Scientist: The target is a reductase C-terminal domain-containing protein from Mycobacteriales.

Target sequence: MPWFWSNQGDLRIQIVGVSDGHDDLVVRRSEDRITVLYYRDGVLIAADTVDNPRDHNAAKRALANGQTIDREAAADIEVPLKSLVRPV

Starting minibinder: SDLFGFEGAEFETAEEQEKFQERAARKAFSMGLLSKDNAKFLIKIAKKIRNQLEDYLEEAEERGDLEFFRRKMRSLLGRFQRIFEALIAQQ

This is the structural model for those sequences.
């Protein structure tokens, strides 16, 4: 059903996990997108994204499965986060 | 420390929040805490947040629930603050 209002280009600021207690973070920024990954003792504990549903979903799934995302490789914004999911 | 005034900040309108967020980005840039490109990015986000809040205000009016709108203002301000602080910490 078409809506009479449009959300074309809606801003998506998505958060998963709780960043409190982090001791490290990684910022993945491109032109209009950002992902912030929060770590404690090398393990992903939270993620914030702006207009990056791929990164959000990868972080969400990793956290839901008790997994992490490789901290060092995540700094390379050309590498998809889903390929960096690792056992804890 | 609350150098940029985020703690306890409240606004009556989406425009007031946008201007606050933009001032924070410009202040951080002037202090050398943000690159020009990151400050521009944050200002773009502040404008997009205003647009989203105007949509939430319309919804709040239809529902008769202005507290819904105020909760969305606080939520988006907090999300802006997290991105703002992460970009500063990156440097």
């Amino acid at each position: 059903m078409p809506w009479f209002w449009s959300n074309q280009g809606d801003l998506r600021i998505q958060i998963v996990g709780v960043s409190d207690g982090h001791d490290d973070l990684v910022v993945r920024r491109s032109e209009d997108r950002i992902t912030v990954l929060y770590y404690r003792d090398g393990v992903l504990i939270a993620a914030d994204t702006v207009d990056n549903p791929r990164d959000h979903n990868a972080a969400k799934r990793a956290l839901a499965n008790g997994q992490t995302i490789d901290r060092e490789a995540a700094a390379d914004i050309e590498v998809p986060l889903k390929s960096l999911v690792r056992p804890v | 420390s609350d150098l940029f005034g985020f703690e306890g900040a409240e606004f009556e309108t989406a425009e007031e929040q946008e201007k606050f967020q933009e001032r924070a980005a410009r202040k951080a840039f002037s202090m050398g805490l943000l690159s020009k490109d990151n400050a521009k990015f944050l200002i773009k986000i502040a404008k997009k947040i205003r647009n989203q809040l105007e949509d939430y205000l319309e919804e709040a009016e239809e529902r008769g629930d202005l507290e819904f709108f105020r909760r969305k203002m606080r939520s988006l301000l907090g999300r802006f603050q997290r991105i703002f602080e992460a970009l500063i910490a990156q440097q």

Colleague: All structures and binding effects here are computed, and none has been checked by experiment.

Scientist: The first round pairs I49→F in the binder's helix 2 with R82→L in helix 3. What happens?

Colleague: It is a predicted loss, so the starting design remains the baseline. F49 keeps target L11 and I13 and adds V50. L82, however, gives up arginine's packing on target I15, hydrogen bond to S19 and salt bridge with D48. Losing those polar partners may be the cost, though the substitutions aren't separated.

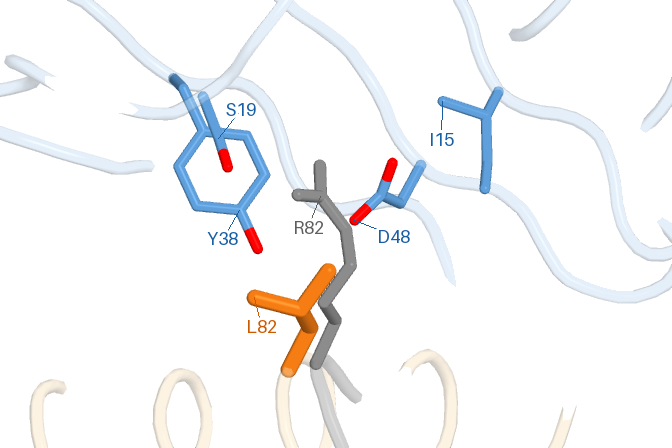
R82→L near target I15, S19, Y38 and D48, with the old side chain gray, the new one orange and target residues blue. These views use one predicted model apiece and draw its polar contacts as dashes; some don't hold up in repeat predictions, and the text doesn't count them.

Scientist: What about F41→V in helix 2 with Q90→L in helix 3?

Colleague: That pair is a much poorer predicted binder. The F41 ring spans target R29, D32 and I34, while the smaller valine reaches only I34. L90 rests on target V27 just as glutamine does, so I suspect the missing ring.

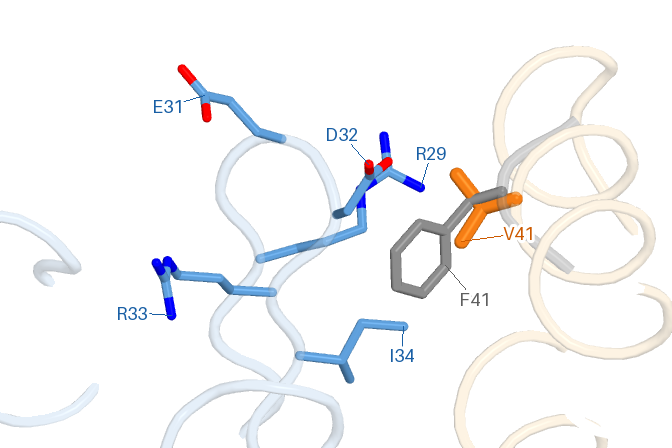
F41→V beside target R29, D32 and I34.

Scientist: And R79→M with I83→Y, both in helix 3?

Colleague: Together they are predicted to be strongly deleterious. M79 still touches target I13 but loses I15 and the hydrogen bond to the I13 backbone. Y83 keeps target I34 and V50, adds V36 and D48, and hydrogen-bonds to the backbone of T49 and V50. The binder shifts, perhaps to accommodate the ring, but either substitution could be responsible.

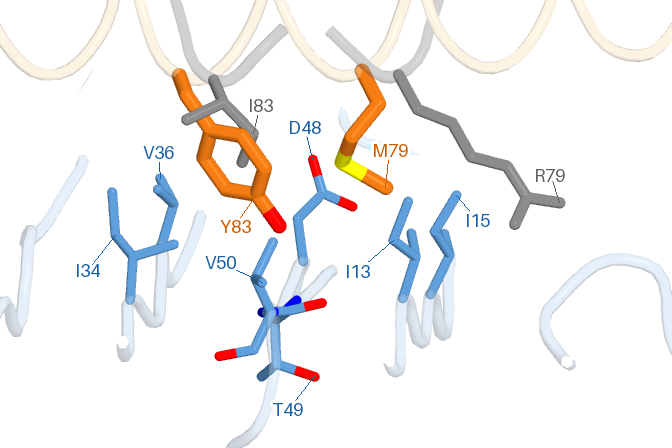
I83→Y and R79→M with target I13, I15, I34, V36, D48, T49 and V50.

Scientist: How does K44→Y in helix 2 fare?

Colleague: It is predicted to be neutral and isn't kept. Tyrosine lies against target D32 in place of lysine's salt bridge, and binder Q52 gains a hydrogen bond to the target L11 backbone. That charge pair seems replaceable.

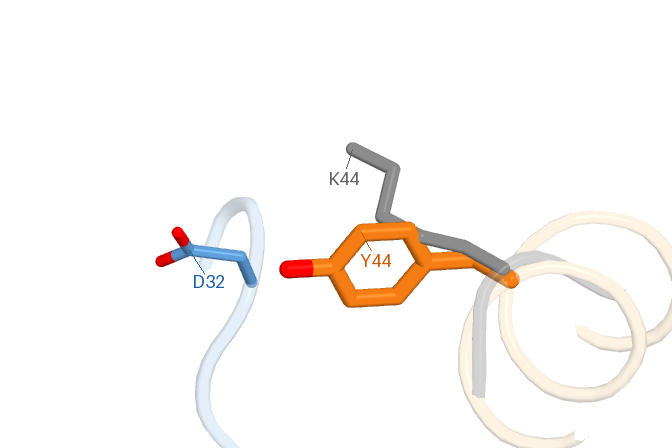
K44→Y next to target D32.

Scientist: What does A86→L do in helix 3?

Colleague: It brings a large predicted loss. Alanine touches only target V36, and leucine adds L25 and V27, a reasonable hydrophobic match. But the binder moves: its R79 loses packing and a hydrogen bond at target I13, and its I49 leaves target L11. Although Q52 picks up I13, the rearrangement apparently costs more than it supplies.

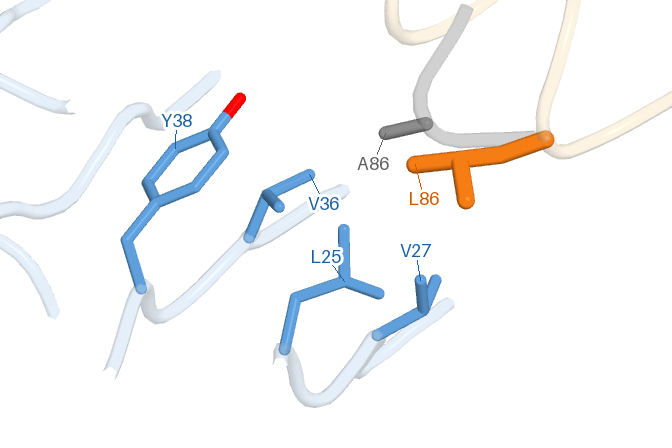
A86→L among target L25, V27, V36 and Y38.

Scientist: And I45→M in helix 2?

Colleague: That is a predicted gain, and it becomes the baseline. Isoleucine only grazes target L11 and V50, whereas methionine settles against I13 and V50. Its longer, flexible side chain probably bridges a gap to these hydrophobic strand residues. Binder Q52 also hydrogen-bonds to the target L11 backbone.

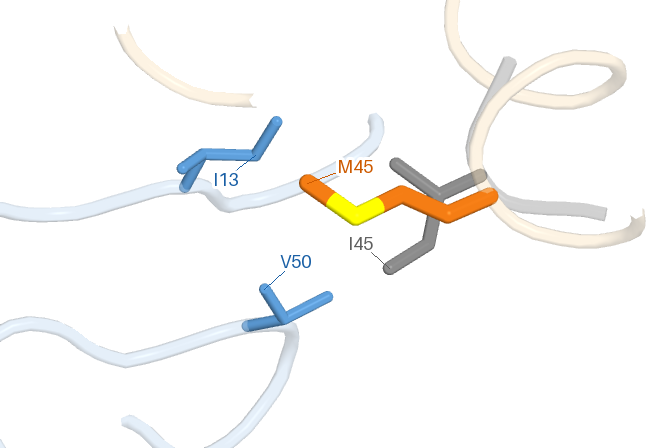
I45→M with target I13 and V50.

Scientist: Next comes D37→S in helix 2 with A86→I in helix 3.

Colleague: This is a better predicted binder, and both substitutions carry forward. D37 by now hardly reaches target R29, and serine has no lasting contact. I86 adds target V27 to V36. The binder repositions, with Q52 engaging target R12 and the I13 backbone and K48 lying against D51, while target L11 and the D32 salt bridge are released. Isoleucine's branching may fit better than leucine's, but the baseline differs and D37→S could contribute.

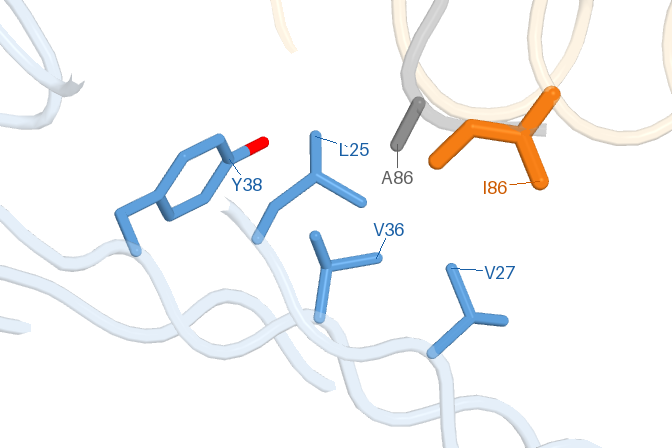
A86→I among target L25, V27, V36 and Y38.

Scientist: What follows from K48→N in helix 2?

Colleague: A large predicted loss. Lysine lies along target D51 and forms a salt bridge with it, while the short, uncharged asparagine merely brushes L11 and I13. Binder Q52 also loses target R12. Reach and positive charge both seem useful here.

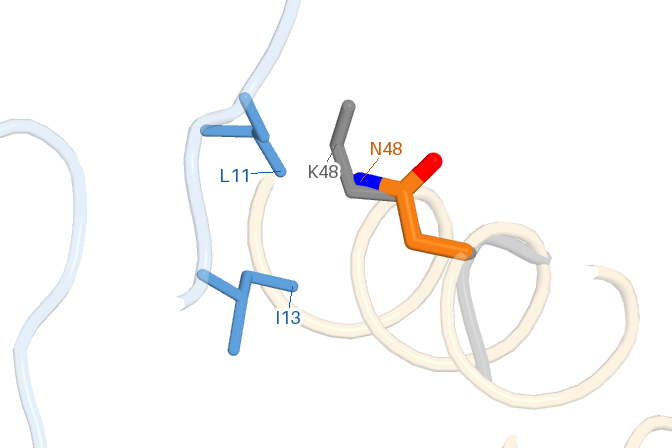
K48→N near target L11 and I13, with the old binder overlaid on the new pose.

Scientist: How about N38→T in helix 2 with R79→Y in helix 3?

Colleague: The combination is predicted to be strongly deleterious. T38 preserves the hydrogen bond to target R29. In this baseline R79 lies against target I15, hydrogen-bonds to S19 and forms a salt bridge with D48. Tyrosine trades those polar bonds for wider packing and a hydrogen bond to the target T49 backbone. The binder shifts, pulling M45 off target I13 and F41 off V50. The bulky ring is a plausible cause, though it isn't isolated.

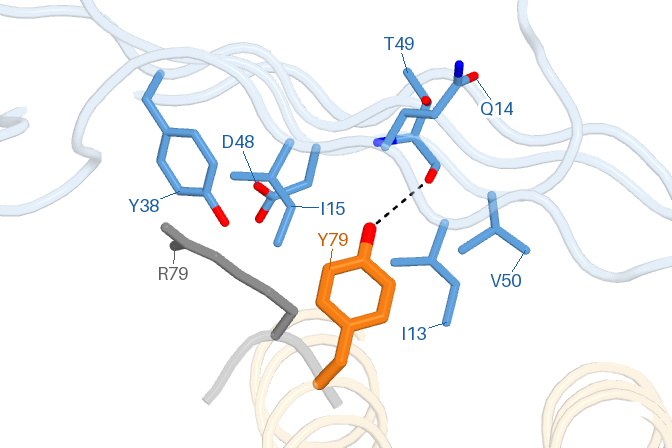
R79→Y with target I13, I15, D48, T49 and V50.

Scientist: And I49→L with Q52→N, both in helix 2?

Colleague: That makes a far poorer predicted binder. Both positions lose target I13: L49 only skims I15, and N52, one carbon shorter than glutamine, also gives up R12 and the backbone hydrogen bond. The binder moves, and its N38 and F41 leave target R29. These conservative substitutions appear to upset a close fit.

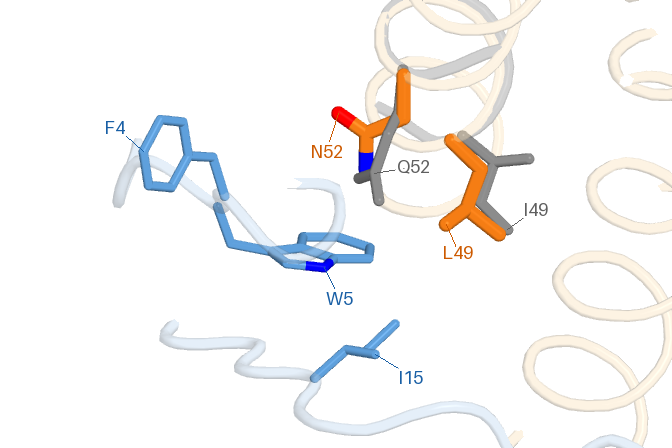
Q52→N and I49→L near target F4, W5 and I15, with the old binder overlaid on the new pose.

Scientist: What about Q52→E on its own?

Colleague: The predicted loss is large. Glutamine lies against target R12 and I13 and hydrogen-bonds to the I13 backbone, while glutamate is left grazing G9 and L11. The two are similar in size, but glutamate lacks the amide hydrogen-bond donor and brings negative charge toward target D10. Either difference could matter.

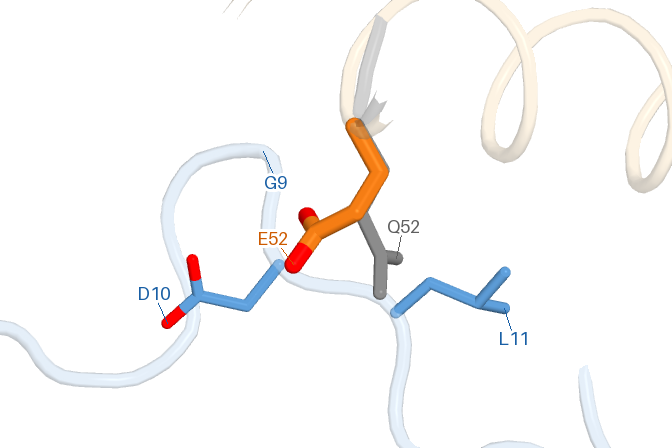
Q52→E near target G9, D10 and L11, with the old binder overlaid on the new pose.

Scientist: What does R79→K do?

Colleague: It is predicted to be highly deleterious. Lysine keeps the charge but loses arginine's contacts with target I15, S19 and D48, touching only I13. The binder shifts, and its L76 comes off target I13. Positive charge alone evidently doesn't satisfy this position.

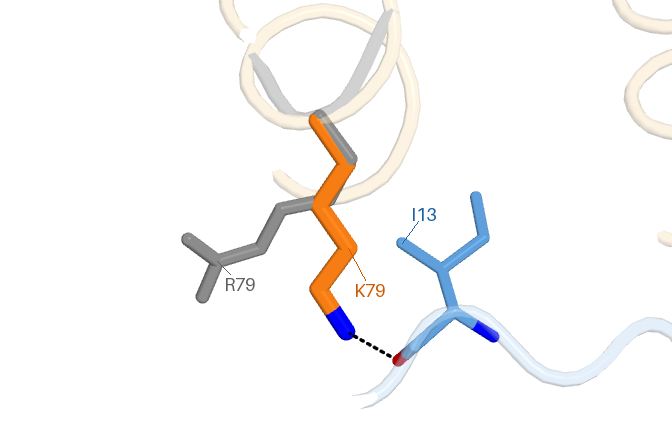
R79→K beside target I13, with the old binder overlaid on the new pose.

Scientist: And R82→M with L87→F, both in helix 3?

Colleague: The pair is predicted to be neutral, so the baseline stands. In this pose R82 simply rests on target Y38, which methionine can do too. F87 meets target R29 and I34 more fully than leucine does, but binder M45 and Q52 lose packing on target I13, possibly offsetting that.

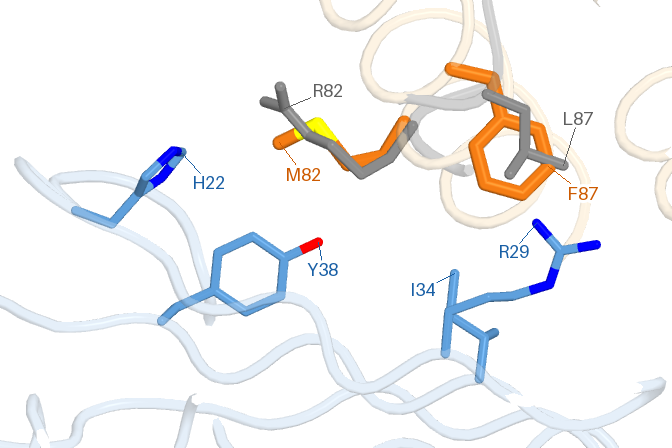
R82→M and L87→F with target H22, R29, I34 and Y38.

Scientist: How does R79→V turn out?

Colleague: It gives a predicted gain and becomes the baseline. Valine gives up arginine's polar bonds but nestles against target I13, I15 and D48, and binder R82 takes over the D48 salt bridge. Binder I86 trades target V27 for L25. A compact hydrophobic residue may suit this spot by covering both isoleucines while leaving room for R82. The designs with methionine, tyrosine or lysine here all shift without gaining that salt bridge.

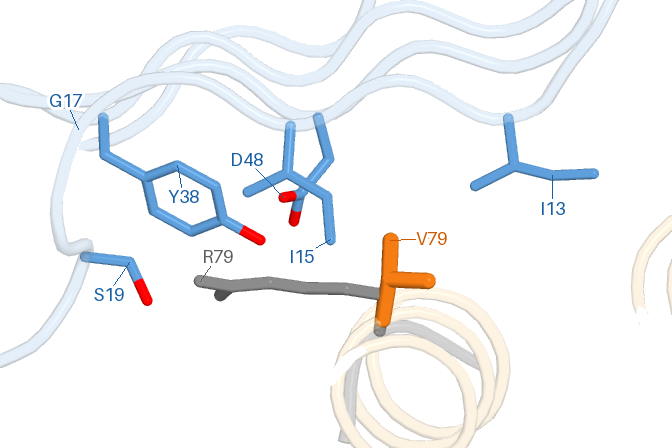
R79→V with target I13, I15, S19 and D48.

Scientist: What about the binder's N51→S in helix 2?

Colleague: Predicted binding is essentially unchanged, and asparagine stays. It has no persistent target contact, and serine only brushes target R12, so there seems little to gain or lose.

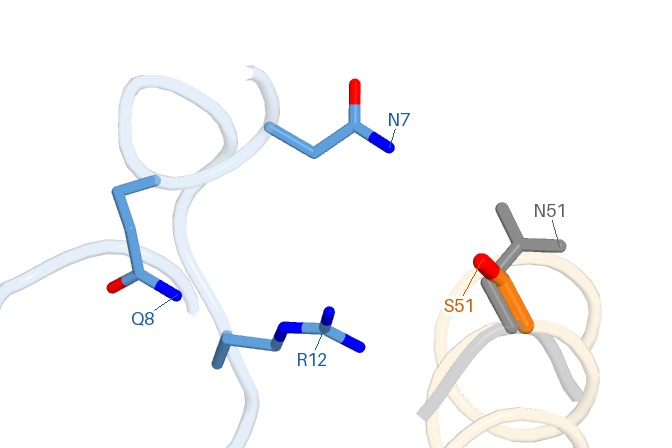
N51→S near target N7, Q8 and R12.

Scientist: And the binder's N38→I?

Colleague: That is a poorer predicted binder. Isoleucine's side chain cannot reproduce asparagine's hydrogen bond to target R29, and binder F41 loses target R29 and R33. The polar contact may help hold this loop region against the ring.

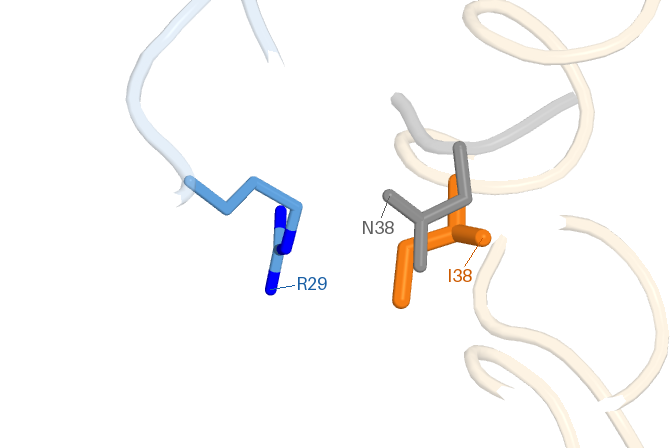
N38→I beside target R29.

Scientist: What happens with N38→Q and K48→H together?

Colleague: They produce a large predicted loss. Q38 is polar but misses the hydrogen bond to target R29. Histidine, shorter than lysine and usually uncharged, leaves target I13 and the D51 salt bridge for D10 and L11, hydrogen-bonding to the L11 backbone. The binder shifts and its V79 loses target I13. Both positions also suffer when changed singly, so both may contribute.

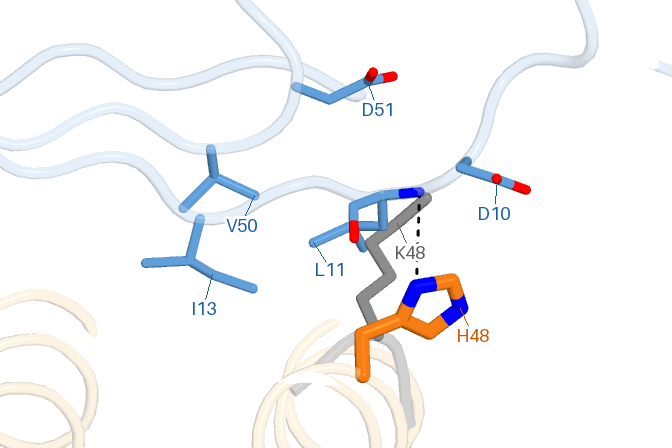
K48→H with target D10, L11, I13, V50 and D51.

Scientist: How about L87→M in helix 3?

Colleague: It is predicted to be neutral and isn't adopted. Leucine and methionine both make only glancing contact with target R29 and I34, which suggests a tolerant edge position.

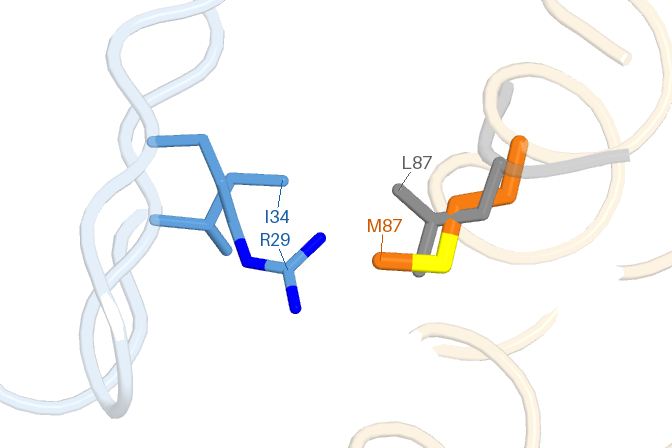
L87→M near target R29 and I34.

Scientist: And R82→L by itself?

Colleague: It is predicted to be strongly deleterious. Leucine loses the salt bridge with target D48 and scarcely reaches S19, Y38 or D48. That fits the first round, which also removes this bridge. Methionine is tolerated, alongside L87→F, in a baseline where R79 supplies the bridge, so R82 seems to matter when it is the partner for D48.

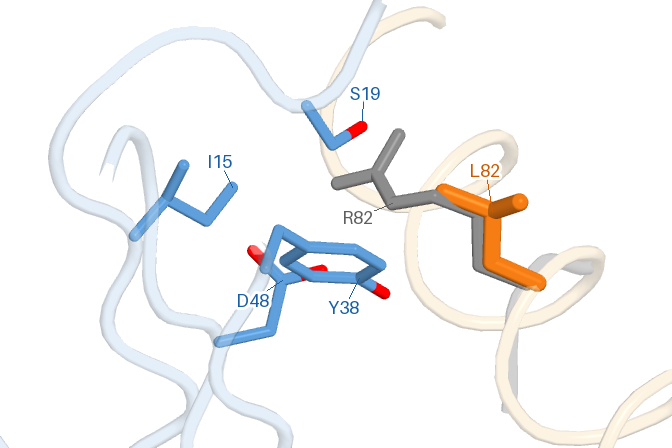
R82→L near target I15, S19, Y38 and D48.

Scientist: Which design comes out best overall?

Colleague: The one carrying D37→S, I45→M, R79→V and A86→I. It is a far better predicted binder than the start, with a confidently modeled interface.

Final sequence: SDLFGFEGAEFETAEEQEKFQERAARKAFSMGLLSKSNAKFLIKMAKKIRNQLEDYLEEAEERGDLEFFRRKMRSLLGVFQRIFEILIAQQ

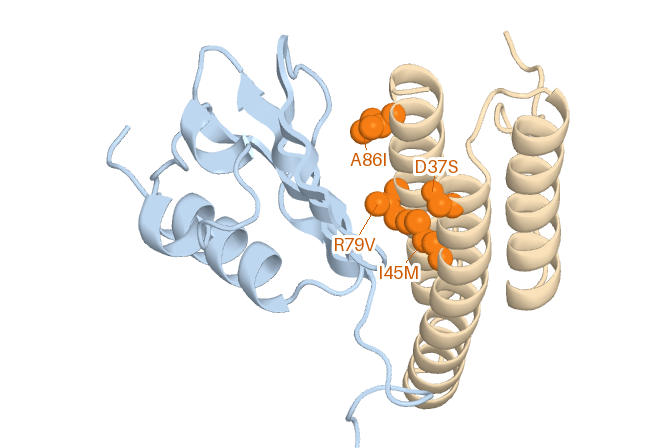
The final complex, with the target pale blue, the binder pale orange and side chains that differ from the start as orange spheres.

Scientist: So what does this target want from a binder?

Colleague: The predictions favor closely fitted hydrophobic side chains over its strands. From helix 2, that means a large ring at binder position 41 spanning target R29, I34 and their neighbors, methionine at 45 on I13 and V50, and isoleucine at 49 on I13. From helix 3, it means L76 and a compact V79 on target I13, with V79 also covering I15, plus I83 on I34 and I86 on L25 and V36.

Around that core, they favor polar partners with the right reach: binder N38 hydrogen-bonding to target R29, Q52 to the I13 backbone, and K48 and R82 pairing with target D51 and D48. Binder positions 44, 51 and 87 tolerate the substitutions tried.

They disfavor shrinking F41, removing those polar partners, placing an acid at 52, and using lysine at 79 or leucine at 86. The designs with tyrosine at 79 or 83 also fare poorly, though each carries a second substitution. Extra contact at one position is no guarantee of a predicted gain if the rest of the binder loses its fit.